Designing a minibinder against PRTRC system protein C

The site on PRTRC system protein C from Tetragenococcus poses a mixed chemical problem: leucines, valines and prolines lie among charged side chains and polar strand backbone. An 87-residue helical minibinder has to cover the greasy patches while accommodating their polar neighbours.

Target sequence: MTKLKYGETTLPVGDNVTEEDGKASLARICPELSNATSEVTYEDGEKVIEFKVQSGTKGAGRIVARYNGEDLTLPEGTTAEDAKKSLSVVYPELANASIPEGELIDGDIIYNFKVQSGTKGIIA

Starting binder: GIKEAKEFLKYVKETMKELGEKLDLYDYEILELMIEVDKLKRLLKFVVDLVIKKEIRSKYAYEYIEELISRIEKKLEEIRAKMKAKQ

Folding the sequences together gives this model.
Amino acid sequence: MTKLKYGETTLPVGDNVTEEDGKASLARICPELSNATSEVTYEDGEKVIEFKVQSGTKGAGRIVARYNGEDLTLPEGTTAEDAKKSLSVVYPELANASIPEGELIDGDIIYNFKVQSGTKGIIA
Amino acid sequence: GIKEAKEFLKYVKETMKELGEKLDLYDYEILELMIEVDKLKRLLKFVVDLVIKKEIRSKYAYEYIEELISRIEKKLEEIRAKMKAKQ
């Protein structure tokens, strides 16, 4: 049995899966992996194909959804929309928040969410 | 709620191990499934930590958790259907 590894995600696959097939499959979900490099290693006799995004492209690290002093770390390839929805489970005020621009900091993509506070807000 | 979601994850993990042994996989649907499973696992930990352990929030909304469960169930059914069609 062979394992595909990307970040902290590991997927068991059949032994006939090539590095190119694995990369193509991963790239359908994480487009930044189209240019990823791969390494083959062996762990306890099992073949492991690990993919890494090249430096200078986005998506090389964890996704961090940040709000109100709390960080939720999510797997590489998580969309900003899913990051918002994840935080909204605990912080429902984020349901209608705008998606902030992701910031690449030390290999991580940080989404720093803020509640909406338009120029003329809603008065309840 | 949370207990049921954790039991579901255990079931999915066991099912994926069995499928991985029997599938000649070139199929991105398994990878997509793994990512959704990891999202749900991390989200459940976040909810437990903030709502139950630290009590920073008093409640949580379950709708997105159910959405993730539904995505995972749909992917599992699609994979099972592919296995049947090959046999």

All structures and binding changes here are computed, not measured. Replacements are made in the binder, and the residues they touch belong to the target. Each mutant is built on and compared with the working design, the best so far.

1. Problem: Binder Asp38, in helix 2, rests against target Pro75. Does D38W affect binding in the model? Solution: It seems to: predicted binding improves greatly, and this mutant becomes the working design. The pose shifts, with Trp38 lying on target Thr9 and Thr10 and binder Phe46 gaining Thr73 and Leu74, while binder Lys39 loses its salt bridge to Asp82. The gain may owe as much to the new pose as to the ring itself.

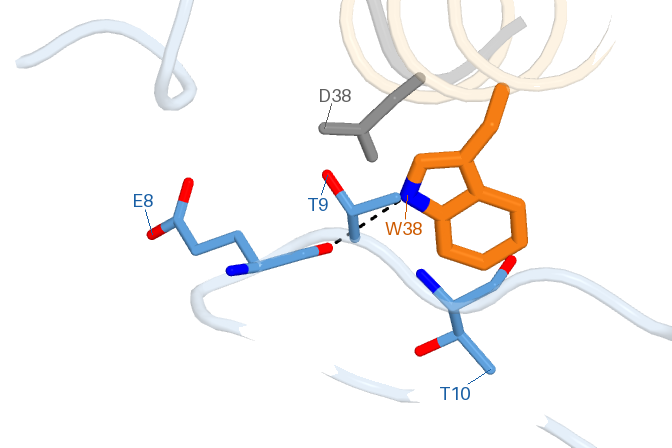
D38W near target Glu8, Thr9 and Thr10, with the old binder laid onto the new pose, the old side chain gray, the new one orange and target residues blue. These views use one predicted model apiece and draw its polar contacts as dashes; the text follows the consensus of the predictions, so the two can differ.

2. Problem: Binder Glu67, in helix 3, pairs with target Lys85 but sits near the like-charged Asp82. Is E67L expected to compromise binding? Solution: No, predicted binding is intact, and the working design stays. Leucine only grazes Lys85, so losing the attraction and the repulsion together may balance out.

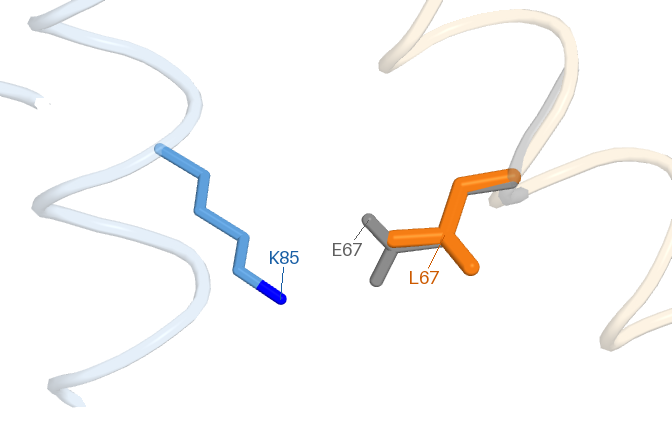
E67L beside target Lys85.

3. Problem: In helix 1, binder Gly20 makes a backbone hydrogen bond with target Gly14, and Glu21 touches Met1; Glu67 pairs with Lys85. Would G20D/E21R/E67Q be expected to raise or lower binding? Solution: Lower it sharply, by prediction. Asp20 meets Pro12 without the backbone bond, Arg21 brushes Pro12, and Gln67 hydrogen-bonds to Lys85. That close backbone approach may need glycine, though no replacement is isolated.

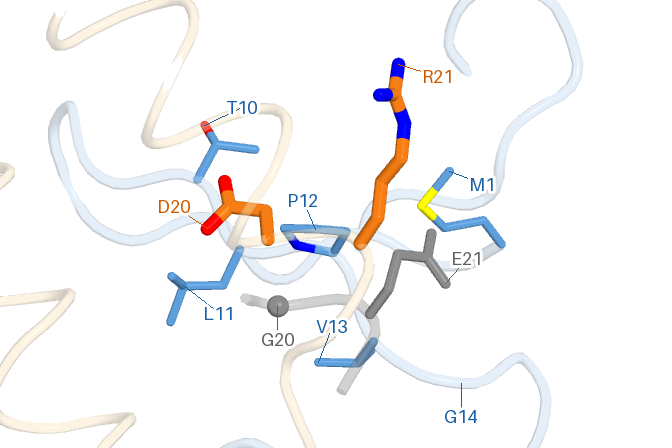
G20D/E21R with target Met1 and the stretch from Thr10 to Gly14.

4. Problem: Binder Leu50, in helix 2, nestles against target Leu72, Val89 and Val90. If only improvements are worth making, does L50D qualify? Solution: It doesn't; predicted binding goes down. Aspartate keeps just a glancing contact with Val90, and its charge probably suits this hydrophobic patch poorly.

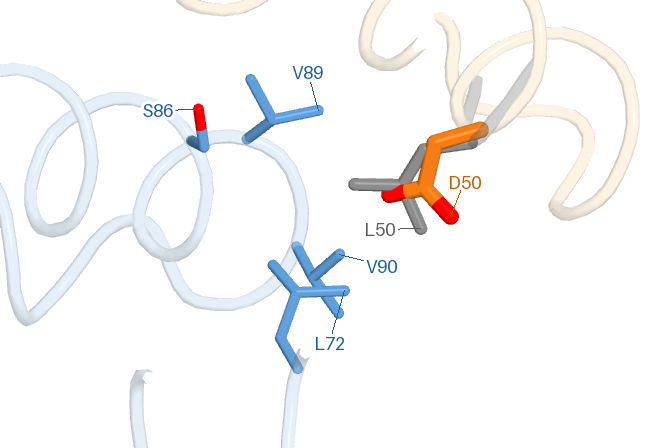
L50D among target Leu72, Ser86, Val89 and Val90.

5. Problem: In helix 2, binder Phe46 covers target Leu72 through Pro75, Leu50 sits in its hydrophobic patch, and Val51 grazes Val89. How would F46M/L50V/V51F change engagement? Solution: It is predicted to weaken it greatly. Met46 keeps only Leu72 and Leu74, Val50 scarcely reaches Leu72 and Val90, and Phe51 finds no lasting partner. Together they seem to thin the central packing.

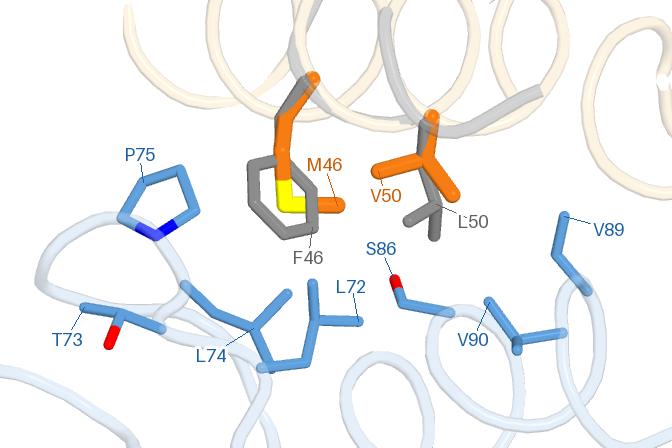
F46M/L50V with target Leu72 through Pro75, Val89 and Val90.

6. Problem: Binder Leu31, in helix 2, leans on the target helix at Ser25, Leu26 and Ile29. Does L31F affect predicted binding? Solution: It seems to: modelled binding weakens. The ring reaches Leu11 but gives up Ile29, suggesting that leucine's shape fits better here.

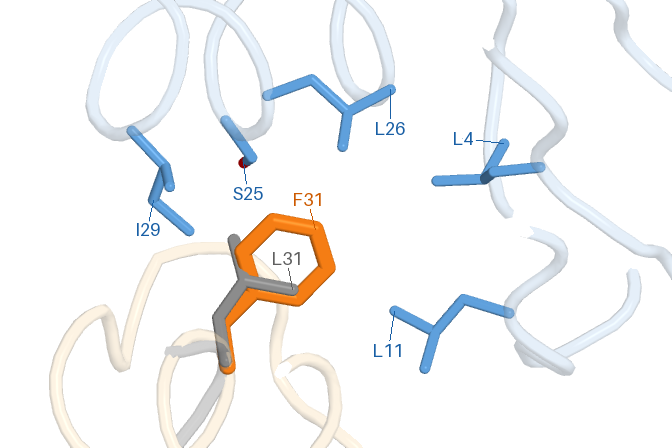
L31F among target Leu11, Ser25, Leu26 and Ile29.

7. Problem: Binder Phe46 covers target Leu72 through Pro75; in helix 3, Tyr64 hydrogen-bonds to Asp82 and touches Lys85, and Leu68 has no steady partner. Does F46H/Y64F/L68F compromise modelled binding? Solution: Yes, severely, by prediction. His46 trades broad packing for a hydrogen bond to the Thr73 backbone, Phe64 lies on Lys85, Ser86 and Val89, and Phe68 meets Asp82. Binder Leu50 also loses both valines. Reduced hydrophobic cover is a plausible cause, but the blame cannot be divided.

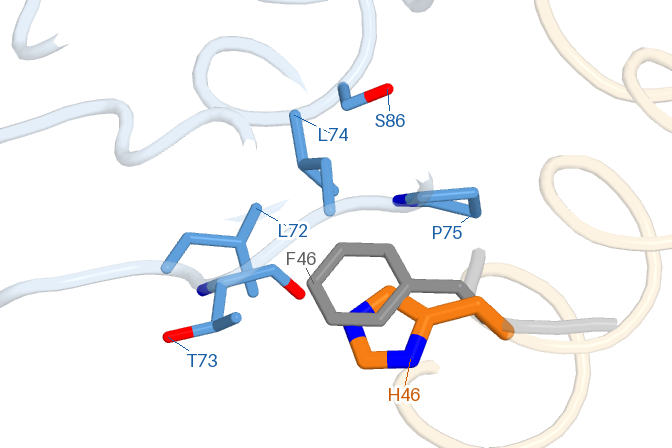
F46H with target Leu72 through Pro75 and Ser86.

8. Problem: Binder Arg71, in helix 3, forms a salt bridge with target Asp82, close to the like-charged Lys85. Would R71K raise or lower predicted binding? Solution: Neither; it would likely change little, so the working design stays. Lysine loses the bridge and remains near Lys85, which suggests the pairing contributes little.

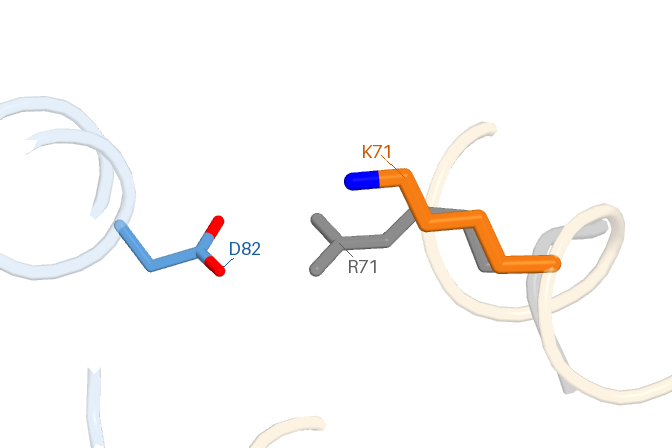
R71K near target Asp82.

9. Problem: Binder Ile35, in helix 2, touches target Ile29. Does I35F qualify as an improvement? Solution: It doesn't; computed binding falls. Phenylalanine adds Thr9, Leu26 and Cys30, while binder Leu31 loses Leu26. The ring may crowd its neighbour, although the contacts alone do not explain the drop.

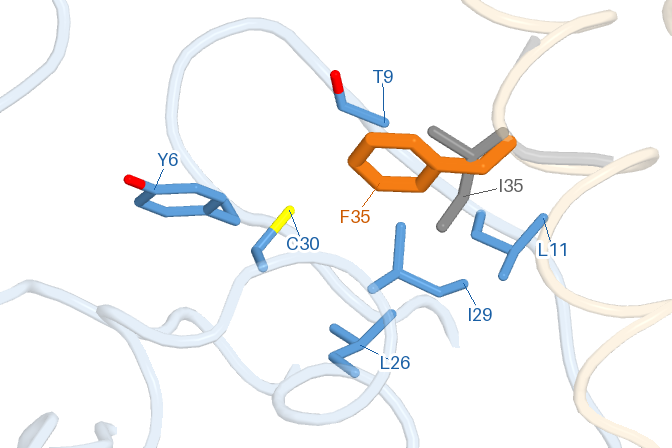
I35F among target Thr9, Leu26, Ile29 and Cys30.

10. Problem: Binder Glu21 touches target Met1; in helix 2, Tyr28 lies on Ser25 and Arg28, and Leu43 on Pro75 and Asp82. How would E21S/Y28W/L43W change engagement? Solution: It weakens modelled engagement greatly. Ser21 grazes Met1 and Gly14, Trp28 keeps the same partners, and Trp43 adds Leu74, Thr78 and Ser86. Elsewhere, binder Phe46 loses Thr73 and Lys54 loses Val90. Bulk at 43 may wedge the surfaces apart, though it is not tested alone here.

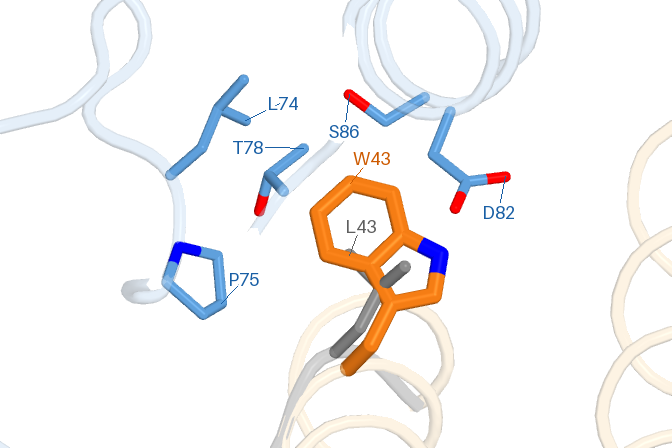
L43W among target Leu74, Pro75, Thr78, Asp82 and Ser86.

11. Problem: Binder loop residue Leu23 grazes target Leu11 and Val13, Ile35 touches Ile29, and Leu50 meets Leu72, Val89 and Val90. Does L23F/I35M/L50M affect computed binding? Solution: It doesn't appear to, and the mutant is set aside. Phe23 settles on Val13, Met35 adds Leu11, and Met50 keeps leucine's partners. Flexible, nonpolar methionine seems an adequate substitute at both places.

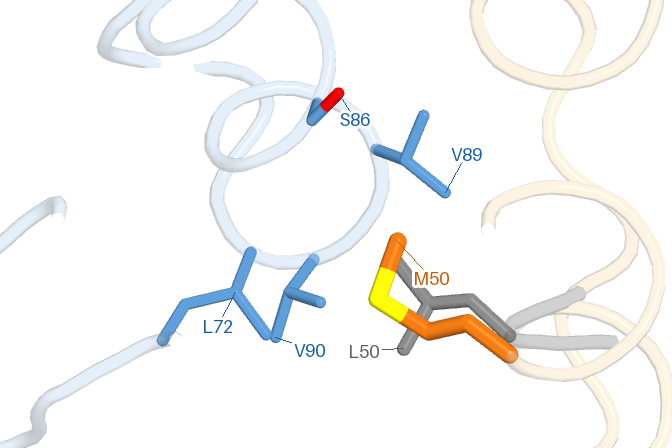
L50M among target Leu72, Ser86, Val89 and Val90.

12. Problem: Binder Tyr60, in helix 3, rests on target Lys85, Ser88, Val89 and Ala95. Is Y60F predicted to compromise binding? Solution: No, expected binding holds, and the working design is unchanged. Phenylalanine keeps the same contacts, so the hydroxyl looks dispensable.

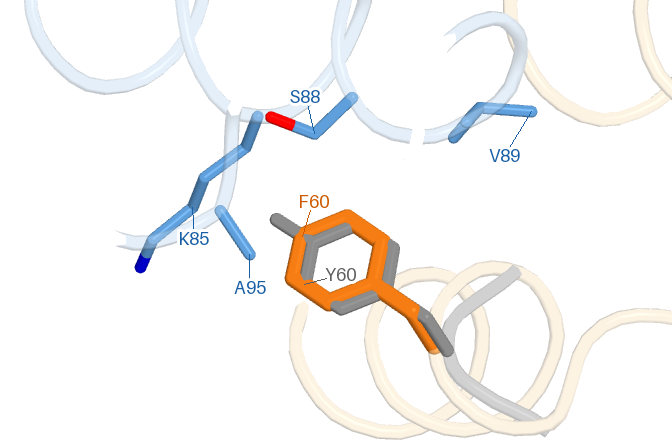
Y60F with target Lys85, Ser88, Val89 and Ala95.

13. Problem: Binder Glu21 touches target Met1, Leu43 touches Pro75 and Asp82, and loop residue Ile56 touches Val89 and Val90. Would E21A/L43H/I56V be expected to raise or lower binding? Solution: Neither, most likely, so it is not kept. Ala21 brushes Met1 and Gly14, His43 meets Thr78 and hydrogen-bonds to Ser86, and Val56 retains only Val89. Small gains and losses may cancel.

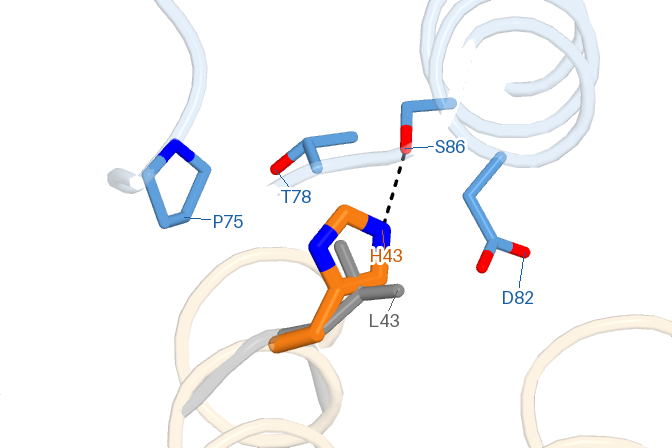
L43H among target Pro75, Thr78, Asp82 and Ser86.

14. Problem: Binder Glu21 touches target Met1, loop residue Leu25 contacts Leu4 and Val17 and makes a backbone hydrogen bond to Ser25, and Met34 in helix 2 touches Leu11. Does E21I/L25I/M34F qualify as an improvement? Solution: It doesn't; predicted binding drops. The pose shifts, Ile25 moves to Met1, and Ile21 and Phe34 have no stable contacts. Binder Gly20 and Tyr26 lose their hydrogen bonds, so the combination probably unseats this end of the interface.

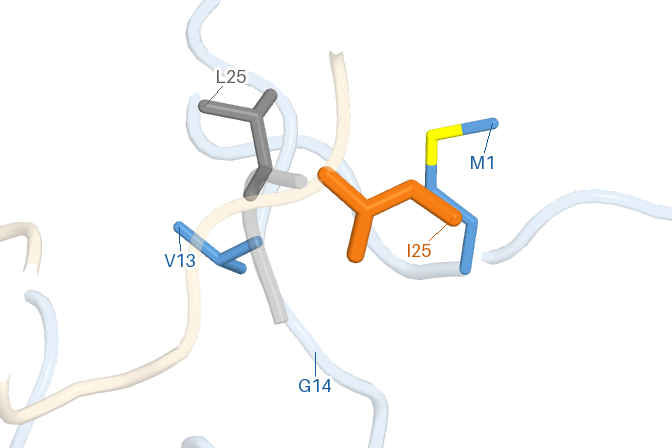
L25I near target Met1, Val13 and Gly14, with the old binder laid onto the new pose.

15. Problem: Binder Leu43 sits against target Pro75 and Asp82. How would L43Y alone change engagement? Solution: It is expected to weaken it. Tyrosine adds Thr78 and hydrogen bonds to Ser86 and the Asp82 backbone, yet binder Phe46 loses Thr73 and Lys54 loses Val90, as in the Trp43 mutant. A large ring here seems to cost its neighbours more than it gains.

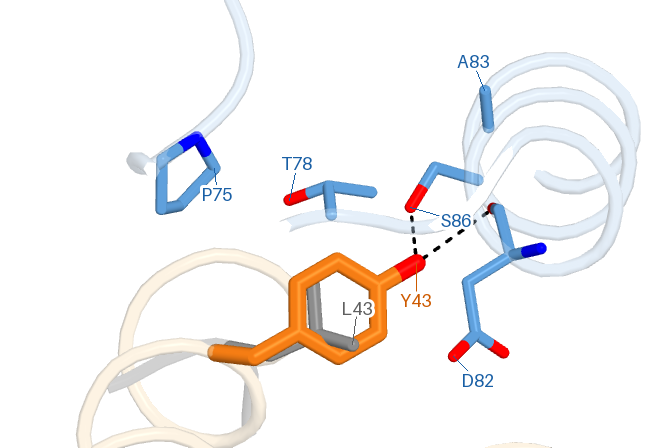
L43Y among target Pro75, Thr78, Asp82, Ala83 and Ser86.

16. Problem: Binder loop residue Tyr26 hydrogen-bonds to target Asp21, Trp38 lies on Thr9 and Thr10, and Tyr64 bonds to Asp82 and touches Lys85. Does Y26K/W38D/Y64F affect modelled binding? Solution: It seems to: predicted binding improves, making this the working design. Lys26 only skims Ser25, the restored Asp38 touches Thr9 and hydrogen-bonds to the Thr10 backbone, and Phe64 lies along Asp82, Lys85 and Ser86. Binder Arg42 gains a bond to the Glu76 backbone. Tryptophan is evidently not needed to reach the threonines, but this comparison singles out no replacement.

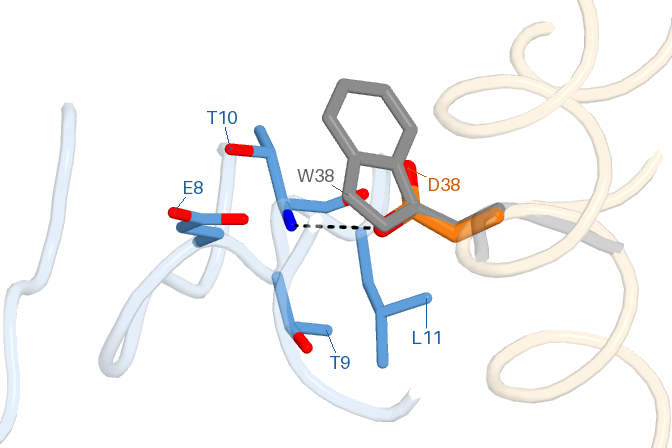
W38D beside target Glu8, Thr9, Thr10 and Leu11.

17. Problem: Binder Phe64 lies along target Asp82, Lys85 and Ser86. Is F64Y expected to compromise binding? Solution: No, predicted binding is about the same, and Phe64 stays. Tyrosine regains the Asp82 hydrogen bond but loses Ser86, apparently an even trade. This mutant differs from the start only by Y26K, which points to Lys26 as important, although its faint contact does not explain why.

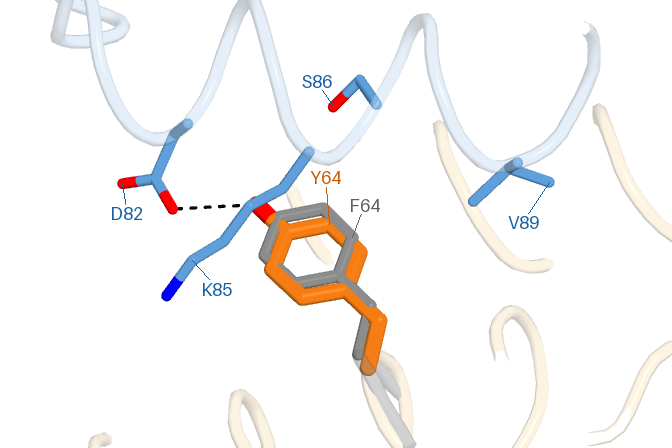
F64Y with target Asp82, Lys85, Ser86 and Val89.

The best design overall is mutant 16, which carries Y26K/Y64F relative to the start. It is predicted to bind far better than the starting binder, and its interface is modelled with confidence.

Final binder: GIKEAKEFLKYVKETMKELGEKLDLKDYEILELMIEVDKLKRLLKFVVDLVIKKEIRSKYAYEFIEELISRIEKKLEEIRAKMKAKQ

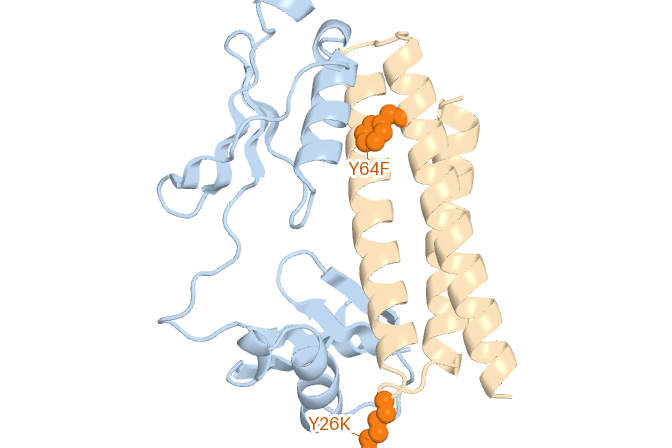
The final complex, with the target pale blue, the binder pale orange and side chains that differ from the start as orange spheres.

The predictions favor a binder whose helix 2 spans two hydrophobic patches. Against target Leu11, Leu26 and Ile29, they favor leucine at binder position 31 and isoleucine or perhaps methionine at 35. Against target Leu72 through Pro75, Val89 and Val90, they favor phenylalanine at 46, a moderately sized residue such as leucine at 43, and leucine or methionine at 50. Binder Gly20 and Leu25 seem worth keeping for their backbone bonds, though both are changed only in combinations.

Around this core, the favored design has Lys26, with Asp38 and Arg42 bonding to the target's backbone. Phenylalanine and tyrosine serve about equally at 60 and 64, and the salt bridges at 67 and 71 each appear optional. The predictions disfavor a carboxylate at 50, phenylalanine at 31 or 35, and large rings at 43, even where these add contacts of their own.